# Reshaping a nanobody against a Dialister surface-adhesin protein E-like domain

The surface covered by this nanobody was a stretch of β-sheet, with exposed hydrophobic side chains, a neighboring loop bearing aromatic and acidic residues, and a nonpolar N-terminal segment. It belonged to the surface-adhesin protein E-like domain-containing protein from Dialister.

Target sequence: MTVKETIMKKLLTSAALALALTAAGMTSYAVNWVYLGQDGNDRIYYDTSSVSRQGNLVAVTMQEREADGEAEEYNYLFDTHRKKYTLASKIEYDRNGNVKKIETFHESDFGWKKVKENSEEELLYKQIVNKPATASL

Starting nanobody: QVQLVESGGGMVQPGGSLRLSCAASGFLIFVHIMSWVRRAPGKGPEWVSTIFLFTGRTDYADSVKGRFTISRDNAKNTLYLQMNSLKPEDTALYYCAKIVITRDKVHLYWGQGTQVTVSS

All structures here were modeled, so every effect on binding is a prediction. Residues are numbered sequentially along each chain, without an antibody numbering scheme.

Initially, binder F30 and V31 in CDR1 rested on target L77, while F54 in CDR2 lay against target A59, N75, Y76 and A88. In CDR3, I101 paired its backbone with target T104. Each round began from the parent sequence, the best design up to that point.

## Round 1: F30Q, I99V, I101K and L108M

The replacements F30Q, I99V, I101K and L108M were disfavored by the calculation. Binder F30 had touched target Q54 and L77, I101 had met target I102, and L108 had met target L12. Polar glutamine and charged lysine may have suited those largely nonpolar sites poorly, but the variant could not be placed reliably enough to tell.

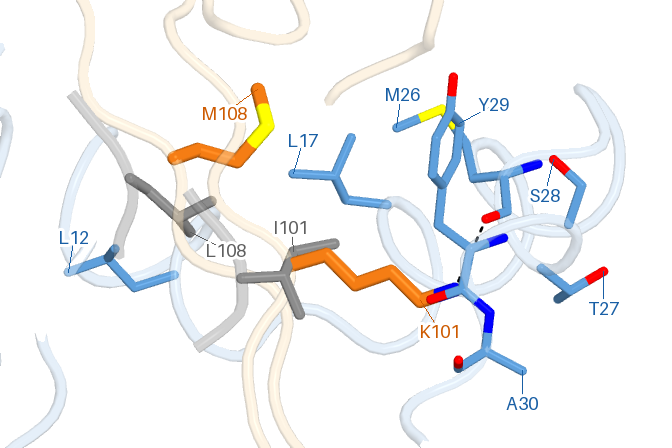
I101K and L108M near target L12, L17 and M26–A30, with the old binder overlaid on the new pose, old side chains gray, new ones orange and target residues blue. These views use one predicted model apiece and draw its polar contacts as dashes; only those that persist from model to model count as bonds in the text.

## Round 2: L28K and R103I

With L28K and R103I, the nanobody was less likely to bind, by the model. Binder L28 in CDR1 had made a backbone hydrogen bond to target E107, and R103 in CDR3 had grazed target E103. No dependable pose emerged to explain the result, and the starting design stayed.

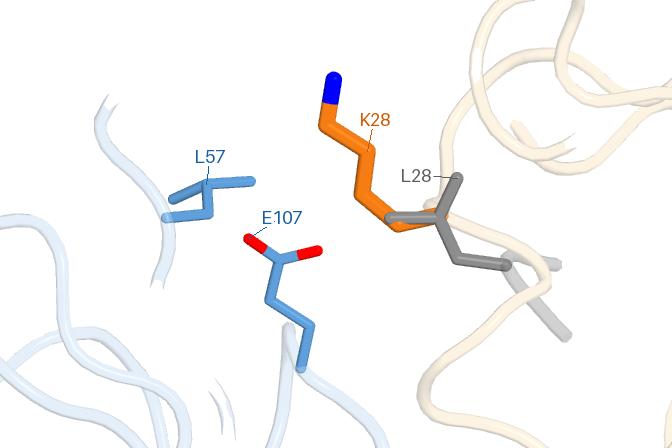
L28K with target L57 and E107.

## Round 3: T55N

T55N in CDR2 was expected to enhance affinity and entered the parent sequence. Threonine had rested on target S50, whereas asparagine met target Y29. The pose shifted, also bringing binder V106 against target T13, so the benefit may have come from repositioning as much as from the amide itself.

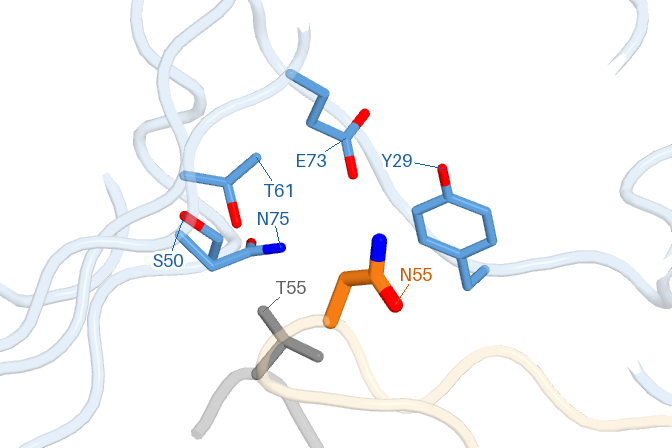
T55N with target Y29, S50, E73 and N75.

## Round 4: H32S and T102R

Pairing H32S with T102R sent computed binding down. Binder H32 in CDR1 had hydrogen-bonded to target E107, which the shorter serine scarcely reached, a plausible cost. In the shifted pose, binder R102 only brushed target T104 and formed no salt bridge. Neither replacement was kept.

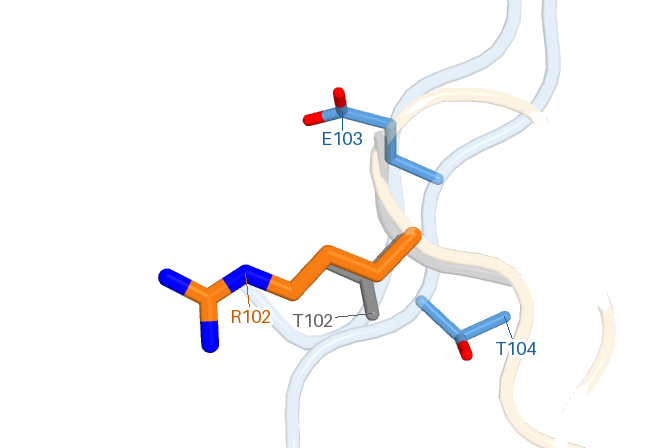
T102R beside target E103 and T104.

## Round 5: V100I

V100I in CDR3 was predicted to be tolerated, with essentially no change. Valine had contacted target F105 and H106, while isoleucine retained only H106. The extra carbon apparently bought nothing, and the parent sequence stood.

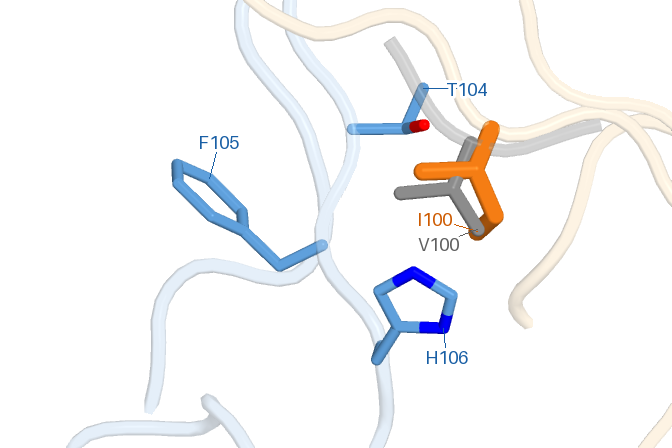
V100I beside target T104, F105 and H106.

## Round 6: F52N, D59R, V100I and T102R

Together, F52N, D59R, V100I and T102R were favored by the calculation, and all four were carried forward. This time binder R102 lay along target E103, T104 and F105 and formed a salt bridge with E103. Its neighbor R103 gained a backbone hydrogen bond to the same glutamate.

In CDR2, the long R59 reached target T22 and M26, while N52 gave up phenylalanine's contacts with target A20, L21 and M26. The arginines may have outweighed that loss, though neither was tested alone.

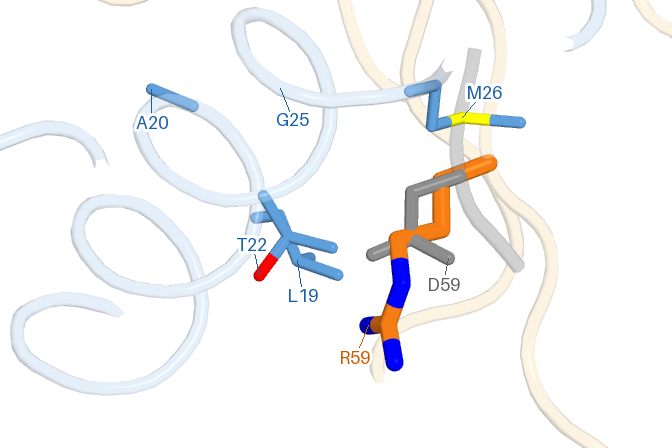
D59R with target L19, A20, T22 and M26.

## Round 7: H32S, N55G, R59D and R103D

The combination of H32S, N55G, R59D and R103D was expected to reduce affinity sharply and was discarded. Serine lost the hydrogen bond to target E107, and binder D59 traded target T22 and M26 for A24. Binder D103 placed a negative charge beside target E103, probably causing repulsion. The pose also moved, separating framework V37 and W47 from target L12 and L19.

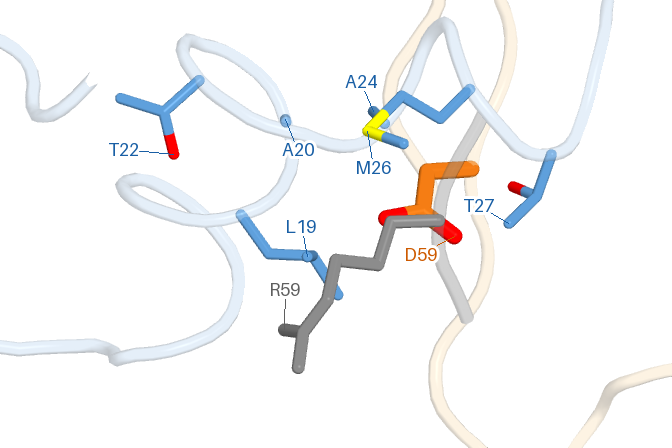
R59D with target T22, A24 and M26.

## Round 8: G26D and R59P

G26D and R59P left computed binding about level and were not adopted. Binder D26 only skimmed target E107. Proline surrendered arginine's contacts with target T22 and M26 for a glancing touch on A23, which suggested that binder R59 was dispensable.

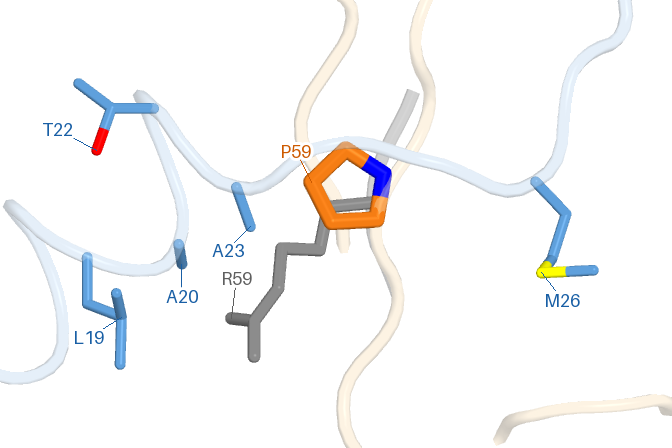
R59P with target T22, A23 and M26.

## Round 9: V31I, H32S, R59D and R103D

V31I, H32S, R59D and R103D were jointly predicted to be damaging. The larger binder I31 extended from target L77 to E107 and F110. However, the histidine's hydrogen bond vanished, binder D59 found no stable partner, and binder D103 again faced target E103. These costs could have masked better hydrophobic packing, and the set was dropped.

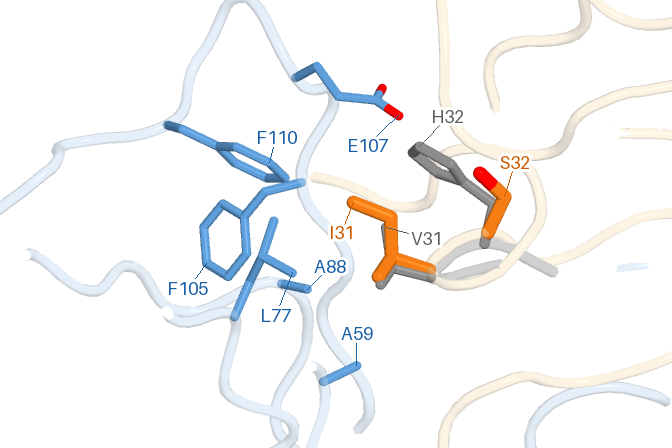
V31I and H32S with target L77, E107 and F110.

## Round 10: R102Y and Y109S

After R102Y and Y109S in CDR3, computed binding fell. Tyrosine at 102 still lay against target E103 and F105 but lacked the charge for a salt bridge. Serine at 109 lost the aromatic ring's contact with target H106. Either loss could have mattered, and the parent sequence remained.

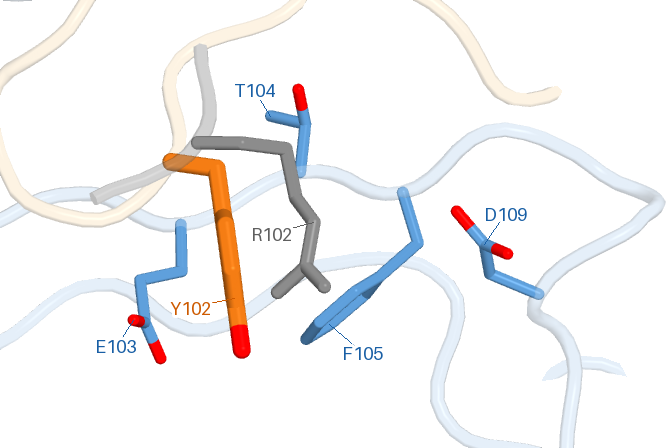
R102Y with target E103, F105 and D109.

## Round 11: T50M, R57I, R59Q and I100H

The set T50M, R57I, R59Q and I100H was disfavored by the calculation and left behind. Binder M50 settled on target L19, I57 met target M26, and H100 hydrogen-bonded to target T104 and H106. Against those gains, binder Q59 made only faint contact and K98 lost its salt bridge with target E107. The contacts did not clearly explain the balance.

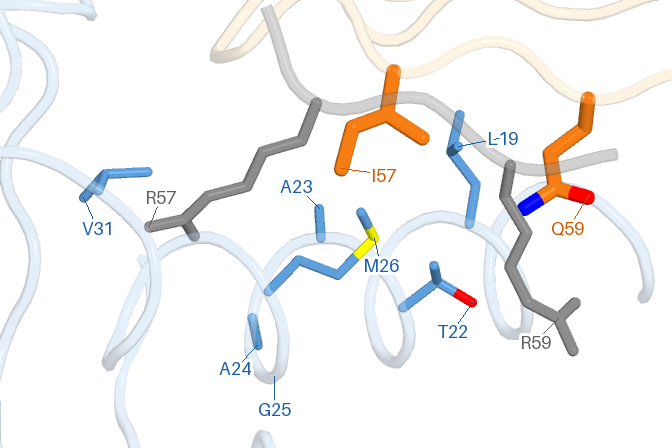
R57I and R59Q with target L19 and T22–M26.

## Round 12: V31I and T50L

V31I with T50L was predicted to be advantageous, and both joined the parent sequence. Where valine had touched target L77, isoleucine spanned L77, A88 and F110. Binder L50 rested on target A23, replacing threonine's marginal contact with target L19. Both plausibly fitted nonpolar surfaces better, although their contributions could not be separated.

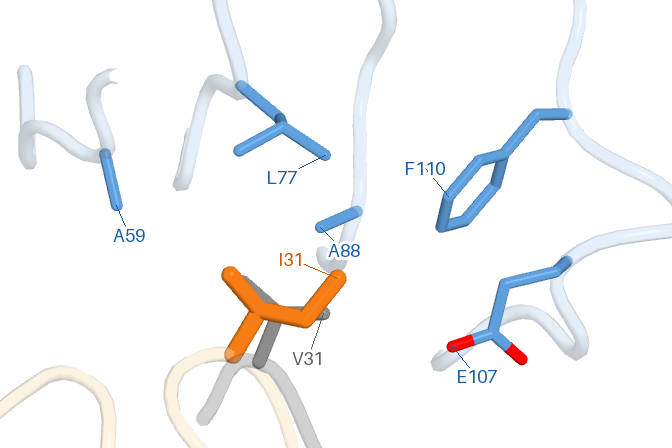
V31I with target L77, A88 and F110.

## Round 13: N52F, N55T, R59D and R102T

Restoring starting residues through N52F, N55T, R59D and R102T made the nanobody far less likely to bind, by the model. Binder T102 lost arginine's salt bridges with target E103 and D109, and D59 lost contact with target A23. Binder F52 found target A24 and I91, and T55 found target Y29, apparently without compensating. The reversions were rejected.

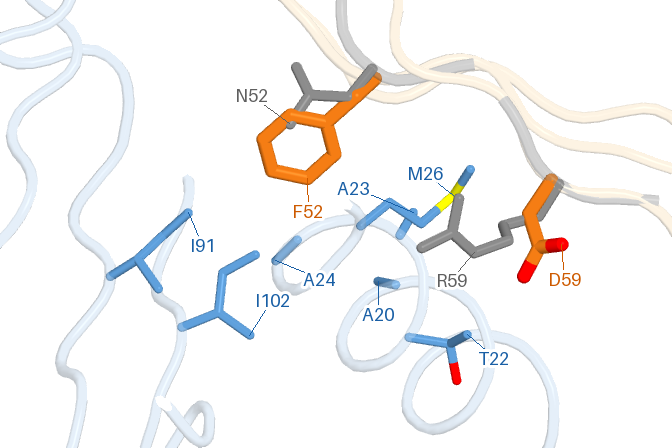
N52F and R59D with target T22, A23, A24 and I91.

## Round 14: D104I

D104I in CDR3 was expected to reduce affinity, so aspartate stayed. Both side chains merely grazed target L17, giving the added hydrophobic bulk little to cover. Elsewhere, binder R57 lost its hydrogen bond to the backbone of target M26, a possible indirect cost.

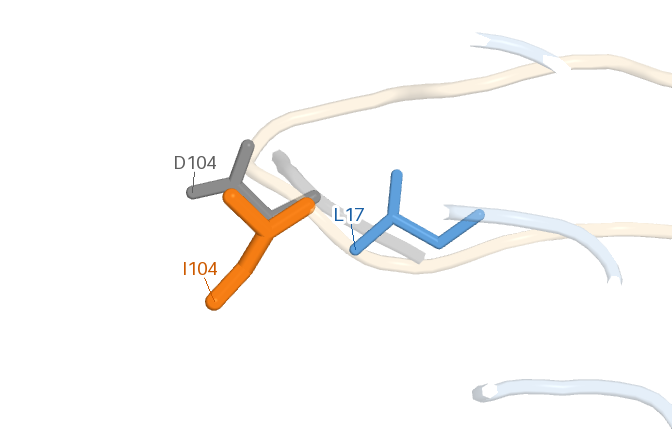
D104I near target L17.

## Round 15: I33D

I33D in CDR1 lowered computed binding and was not retained. Isoleucine had lightly touched target I102 and T104, while aspartate made no lasting contact. The pose shifted, pulling binder F30 off target L77 and binder R57 off the backbone of target M26. Isoleucine may have helped position the surrounding loops.

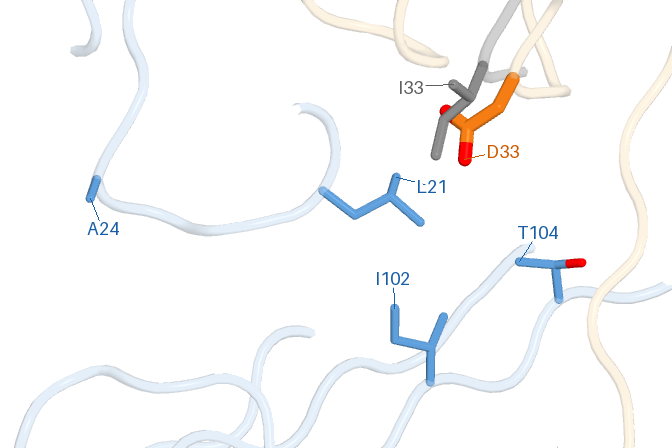
I33D with target L21, A24, I102 and T104.

## The resulting design

The best design came from round 12 and carried V31I, T50L, F52N, T55N, D59R, V100I and T102R. The calculation strongly favored it over the start, with moderate confidence in its interface.

Final nanobody: QVQLVESGGGMVQPGGSLRLSCAASGFLIFIHIMSWVRRAPGKGPEWVSLINLFNGRTRYADSVKGRFTISRDNAKNTLYLQMNSLKPEDTALYYCAKIIIRRDKVHLYWGQGTQVTVSS

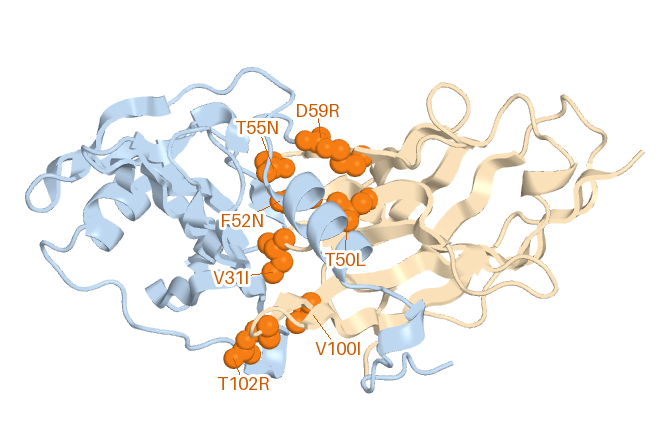
The whole final complex, with the target pale blue, the binder pale orange and side chains that differ from the start as orange spheres.

## What this target wants from a binder

The predictions favored hydrophobic coverage of the sheet around target A59, L77 and A88, supplied by aromatic binder F30 and F54 and branched I31. In CDR3, I101 provided backbone pairing with target T104, while Y109 and either valine or isoleucine at 100 covered target H106.

Near the target's acidic residues, favored designs offered positive charges and hydrogen-bond donors: binder R102 for target E103 and D109, and binder H32 and K98 for target E107. In CDR2, they had nonpolar L50 against target A23, R57 bonded to the backbone of target G25 and M26, and asparagine at 55. Binder position 59 appeared to accept arginine or proline.

The predictions argued against aspartate at binder position 33 and isoleucine at 104, each tested alone. With less certainty, because they came in combinations, they also argued against serine at 32 or 109, aspartate at 59 or 103, and removing the positive charge at 102.